The target, a D-isomer specific 2-hydroxyacid dehydrogenase catalytic domain-containing protein from Bilateria: MNGPMHPRPLVALLDGRDCTVEMPILKDLATVAFCDAQSTQEIHEKVLNEAVGAMMYHTITLTREDLEKFKALRIIIRIGSGYDNIDIKAAGELGNAPIFTEL

The starting design, a 76-residue minibinder: QIFVIIFVIPKGKNEEKVRRRMLRIAAEAIPKMQEIDEEAEEEEDGDSEEARARRRRRMARVIRELAEERRRLLAQ

Folding the sequences together gives this model.
């Protein structure tokens, strides 16, 4: 079960508006879940529990409560300008890790 | 636990090139993070404070490399 398997990491595209540029880059490196969500309530529980990475644009908002739902998340890639739709302070605190301020 | 790295790819002259390059580098970092997690799960005392600290340091190194590359790309 665990010895011979190399499961690809799960990456979630949260508000999947424009991902056709990203998919050719990612398909060999990760399993991509297309959530097409406006809120974390629309995201399947398996994705919330297992996603290691997330890609997102501006149409979904991630509050502290939302971020707490992601159990395995390590990296968020915010595509576009700004990051007002992400509570980055909460994200750093939940990660229990140094905040990388070069955002 | 969430180890959060947020890479904002701002609009600009080379936005699309920076976006593509950064996405590839970030995507290549994900398997490295998975390897760190897998190796930590194989440790006999993986829940110890020492094991957790090692895992955090290895993750932080991967994250720092991504942040440095983003800075280089944005400076071009």

The site centres on a target strand running from I75 to I79, flanked by helices and loops. The binder lays its own strand alongside, pairing backbone to backbone. Its first helix covers a largely hydrophobic patch that includes the target's P9, L29, V52 and I77, and its second reaches the target's F100 and E102. All structures and binding effects here are computed rather than measured, and may be mistaken.

Each round mutates the reference, the best design so far, and is compared with it.

Round 1 changes R to K at position 19 and D to E at position 37, and predicted affinity stays about the same. Both sit in the binder's first helix and keep their charge. R19 only grazes the target's E22 and I79, whereas K19 hydrogen-bonds to its Y57. E37 preserves the salt bridge that D37 makes with the target's R74. Neither mutation is kept.

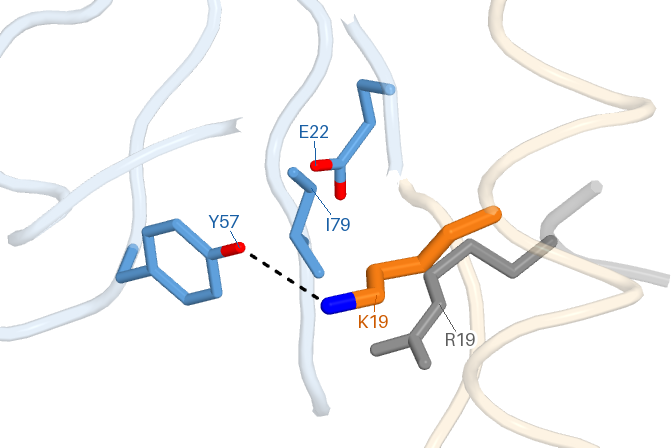
R to K at position 19, with the old side chain in gray, the new one in orange and the target's E22, Y57 and I79 in blue. The close-ups each come from a single predicted structure, whose polar contacts are dashed; the text follows the consensus of the predictions, so the two can differ.

Round 2 changes I to Q at position 6, in the binder's strand, which is expected to help. I6 rests against the target's I86 and I88. Q6 instead hydrogen-bonds to the backbone of G80 and G82 and lies against Y83. A glycine-rich loop leaves its backbone accessible, so an amide side chain probably finds partners that a hydrocarbon cannot use. This design becomes the reference.

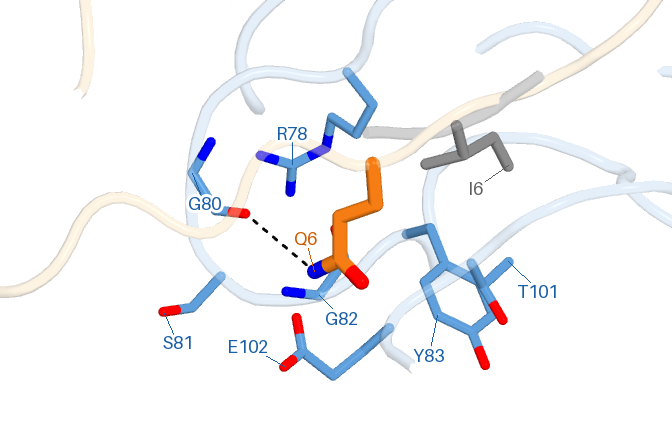
I to Q at position 6, with the old binder laid onto the new pose beside the target's loop from R78 to Y83.

In round 3, Q becomes K at position 6, and predicted affinity is lower. The complex cannot be modelled with confidence, so there are no new contacts to read. Lysine lacks the amide that Q6 offers the target's loop, and it brings a positive charge near the target's R78; either could matter. Q6 stays.

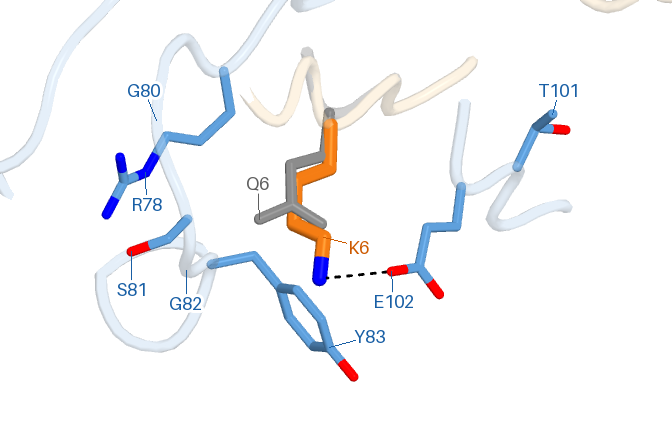
Q to K at position 6, near the target's R78, G80, G82 and Y83.

Round 4 tries I to L at position 2, near the binder's N-terminus, with little predicted effect. I2 nestles among the target's L67, L73, I76 and A91. L2 gives up L67 but touches R74 and I75. This hydrophobic patch seems to accept either shape, and the reference is unchanged.

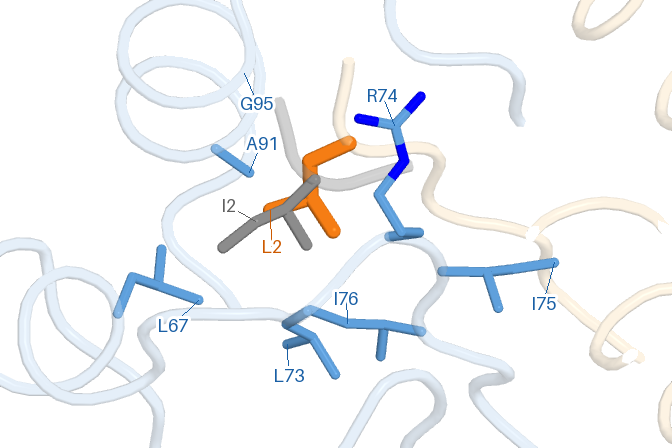
I to L at position 2, among the target's L67, L73, I76 and A91.

Round 5 combines R to K at position 20 with D to R at position 37, and the pair is expected to hurt. In the reference's first helix, R20 lies against the target's V21 and I25, while D37 pairs with its R74. The mutant has no reliable pose. Putting a positive charge opposite R74 is a plausible cause, but the effect of K20 cannot be separated from it. Both are dropped.

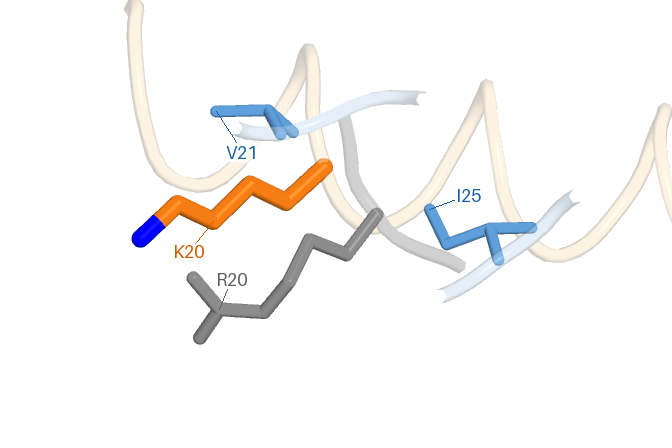
R to K at position 20, beside the target's V21 and I25.

For round 6, I becomes L at position 5 and R becomes K at position 70; predicted affinity hardly moves. In the strand, L5 retains the contact with the target's I75 and the backbone hydrogen bonds to I76 and R78. In the second helix, K70 loses arginine's salt bridge with the target's E102 and merely brushes T101 and L103. That bridge appears dispensable in this combination, which is not adopted.

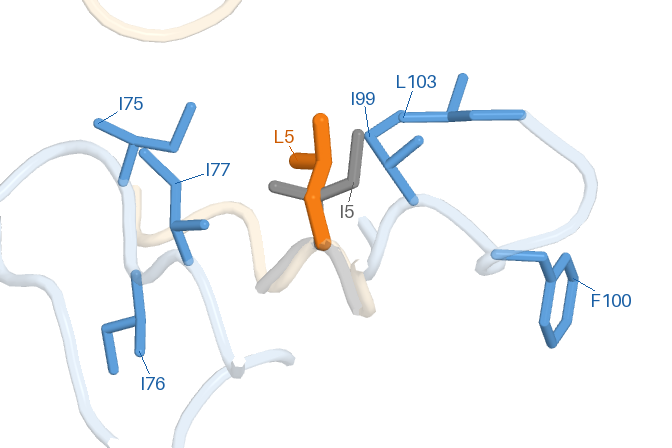
I to L at position 5, with target residues including I75, I76, I77 and F100.

Round 7 shortens I to V at position 9, in the loop after the binder's strand, and no clear change in binding is predicted. I9 touches the target's I79, while V9 has no lasting contact. This reference seems able to spare the interaction, but I9 remains.

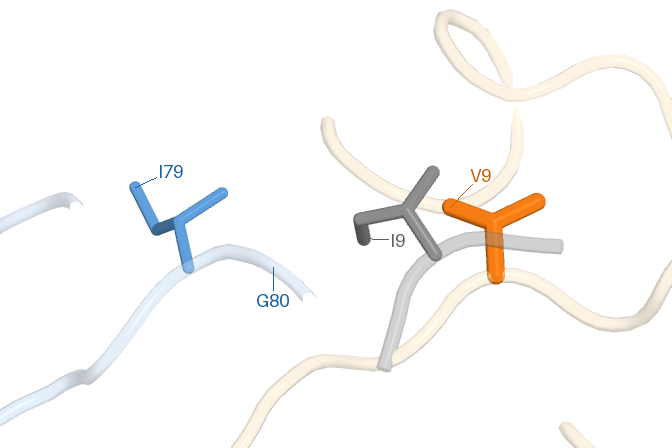
I to V at position 9, beside the target's I79 and G80.

Round 8 changes I to F at position 5, and predicted affinity is much higher. F5 keeps the strand pairing and the contact with the target's I75, and also reaches its F100. Nearby, the binder's Q6, F7 and V8 gain contacts with R78, I79 and S81 respectively, although Q6 loses its bond to G82. The ring may fill space that isoleucine and leucine leave open, seating the whole strand better. This is the new reference.

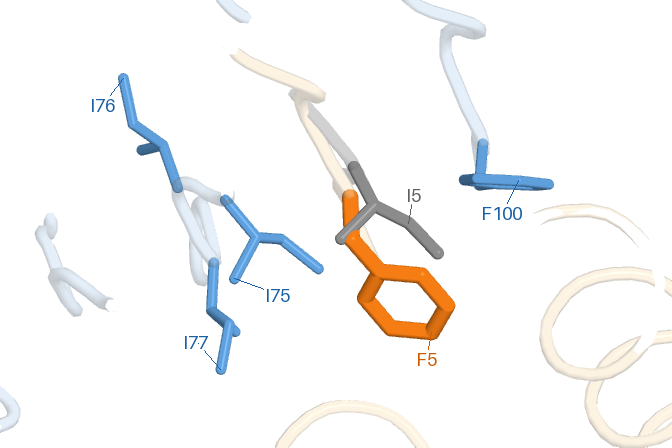
I to F at position 5, with the target's I75, I76, I77 and F100.

In round 9, R to F at position 20 is expected to hurt badly. R20 touches the target's I25, and F20 touches E22 and L26 as well. However, the strand contacts with R78, I79 and S81 gained in round 8 disappear. A rigid ring on this helix may shift the binder at the strand's expense, so more local packing need not mean a better interface. R20 is retained.

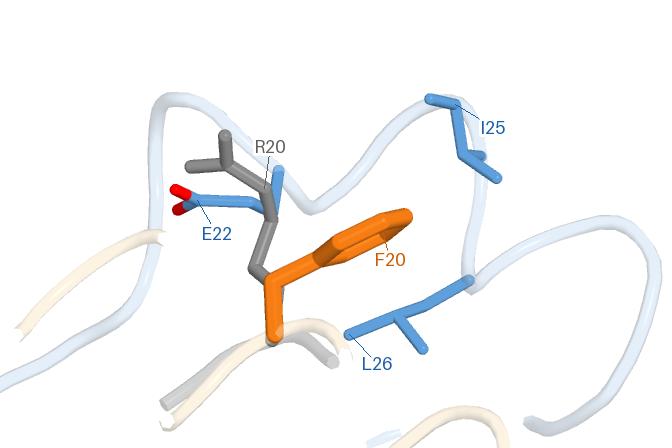
R to F at position 20, with the old binder laid onto the new pose beside the target's E22, I25 and L26.

Round 10 pairs V to L at position 8 with R to N at position 70, and predicted affinity is far lower. In the reference, V8 follows the strand and touches the target's S81 and E102. R70 lies along F100 and T101 and hydrogen-bonds to the T101 backbone. No trustworthy pose emerges for the mutant. Leucine might crowd its neighbours, or asparagine might fall short of them; this round cannot say which. Neither is kept.

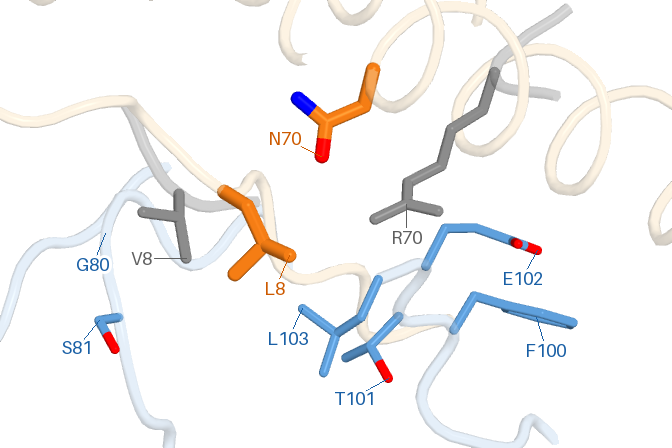
V to L at position 8 and R to N at position 70, near the target's S81, F100, T101 and E102.

Round 11 changes A to R at position 60 and R to Q at position 70, both in the second helix, and is expected to hurt greatly. A60 has no regular partner, while R60 reaches the target's N96. Q70 only skims T101, losing the backbone hydrogen bond and the contact with F100. The binder's strand also loses packing against I75, R78 and S81. The pair is discarded.

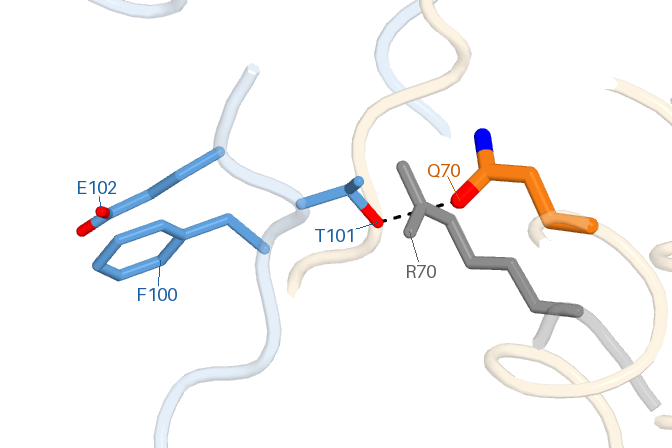
R to Q at position 70, beside the target's F100, T101 and E102.

With E to I at position 16 and M to L at position 59, round 12 gives much lower predicted affinity. E16, in the first helix, scarcely meets the target's V21, and M59, in the second, leans on its R74. The mutant's pose is too uncertain to interpret, so the contacts cannot explain the loss or assign it to one mutation. The reference stands.

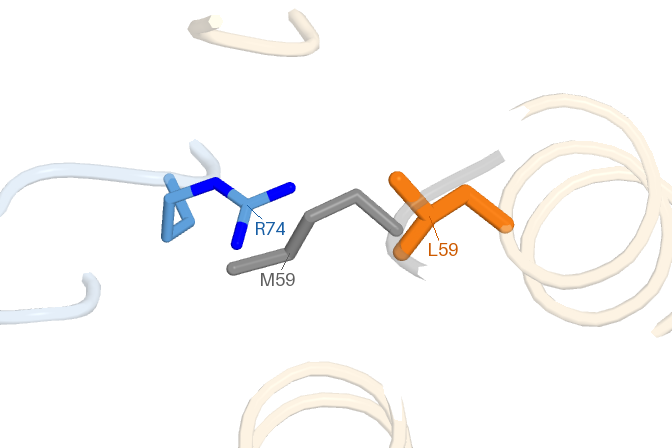
M to L at position 59, beside the target's R74.

Round 13 makes R to Q at position 70 alone, and predicted affinity again falls steeply. Q70 gives up the contacts with the target's F100 and T101 and only grazes E102. This mutation is therefore enough to account for a loss like that of round 11. Since lysine was tolerated in round 6, albeit in another background, a long, positive side chain may matter more than any particular bond. R70 stays.

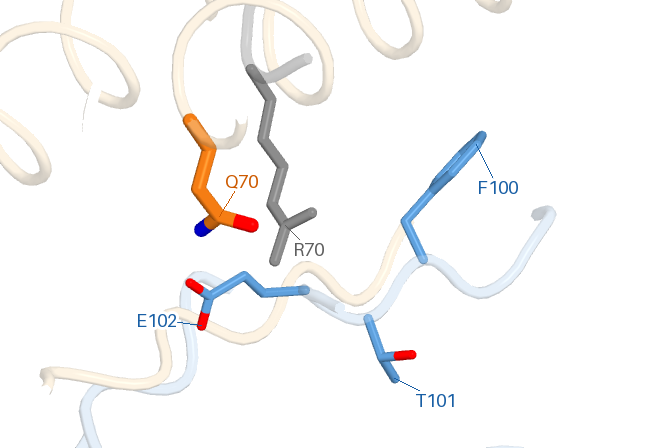
R to Q at position 70 on its own, with the target's F100, T101 and E102.

Round 14 returns to I to V at position 9, and this time it is expected to hurt. Contact with the target's I79 vanishes as in round 7, and the binder's I2 and V8 also lose touch with L94 and E102. Perhaps the strand, as seated with F5, depends more on I9. A mutation that is neutral in one background can be costly in another, and this one is rejected.

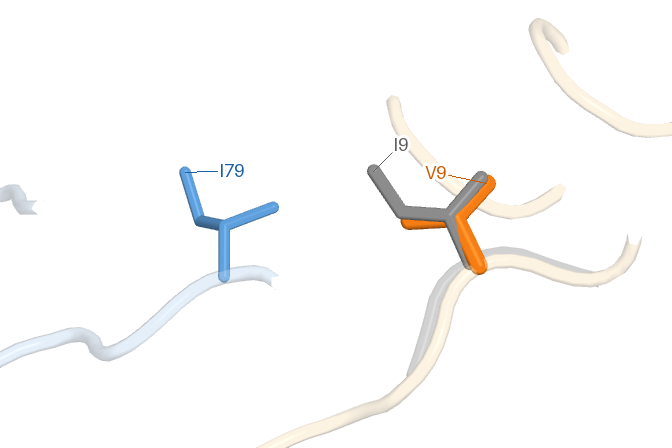
I to V at position 9 in the F5 background, beside the target's I79.

Round 15 changes Q to H at position 34, in the first helix, leaving predicted affinity about level. H34 keeps glutamine's contacts with the target's P9 and V52 and adds a hydrogen bond to the P7 backbone. Some strand packing is lost, which may offset the addition. Q34 is retained.

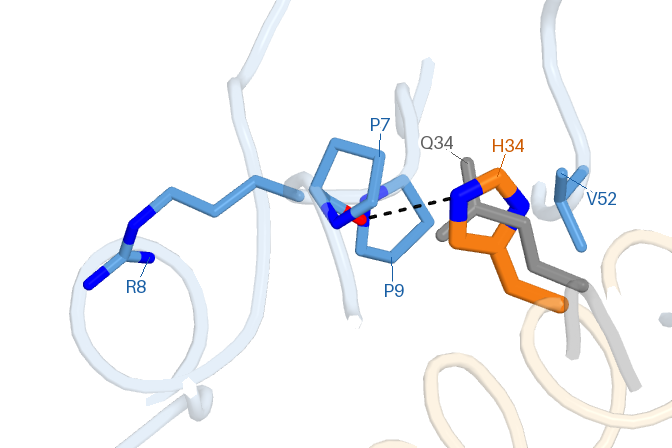
Q to H at position 34, near the target's P7, R8, P9 and V52.

Round 16 changes E to A at position 15 and E to L at position 16, and predicted affinity is higher. Position 15, in the first helix, has no persistent target contact either way. L16 settles against the target's V21, which E16 only brushes. Better hydrophobic contact could contribute, as could removing negative charge near the target's E22. The mutations are not tested separately, and the isoleucine in round 12 cautions against assuming that any hydrophobic residue will do. Both are kept.

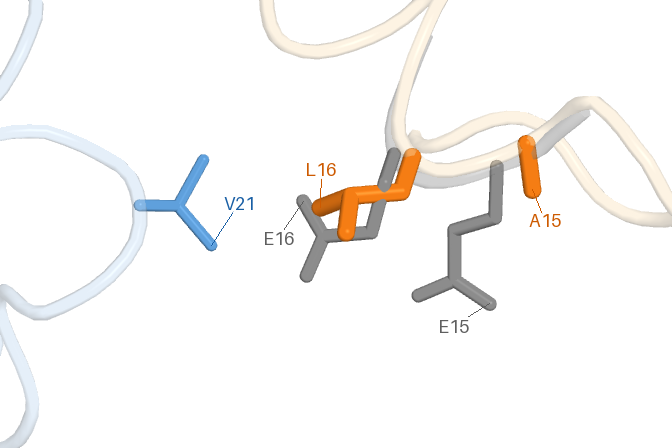
E to L at position 16 and E to A at position 15, with the target's V21.

The best design carries F5, Q6, A15 and L16. Its predicted affinity is far higher than that of the starting design, and its interface is modelled with confidence.

Its sequence: QIFVFQFVIPKGKNALKVRRRMLRIAAEAIPKMQEIDEEAEEEEDGDSEEARARRRRRMARVIRELAEERRRLLAQ

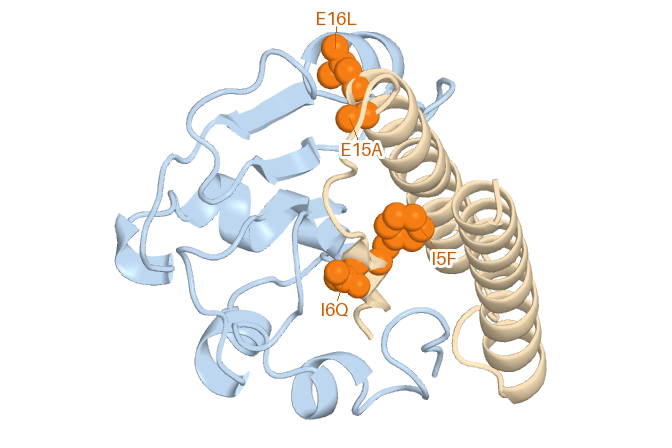
The final complex, with the target in pale blue, the binder in pale orange and the side chains that differ from the start as orange spheres.

The predictions favor a binder whose strand pairs, through positions 3, 5 and 7, with the target's backbone from R74 to G80. Along and around that strand, they favor I or L at position 2, an aromatic ring at 5, a neutral amide at 6 for the glycine-rich loop, and isoleucine's reach at 9. The benefit of F5 may be indirect, since its contacts with I75 and F100 do not persist in the final model.

On the first helix, the favored design has A15 with L16, hydrophobic L23 and I30 against the target's nonpolar surface, and an acid at 37 facing R74. On the second, I63 and A67 cover F100. Position 70 appears to prefer a long, positive side chain, although R70 shows no steady contact in the final model.

The predictions argue against K at 6, F at 20, Q at 70 and, once F5 is present, V at 9. They also disfavor K20 with R37, L8 with N70, R60 with Q70, and I16 with L59, though a loss for a pair does not count against each member.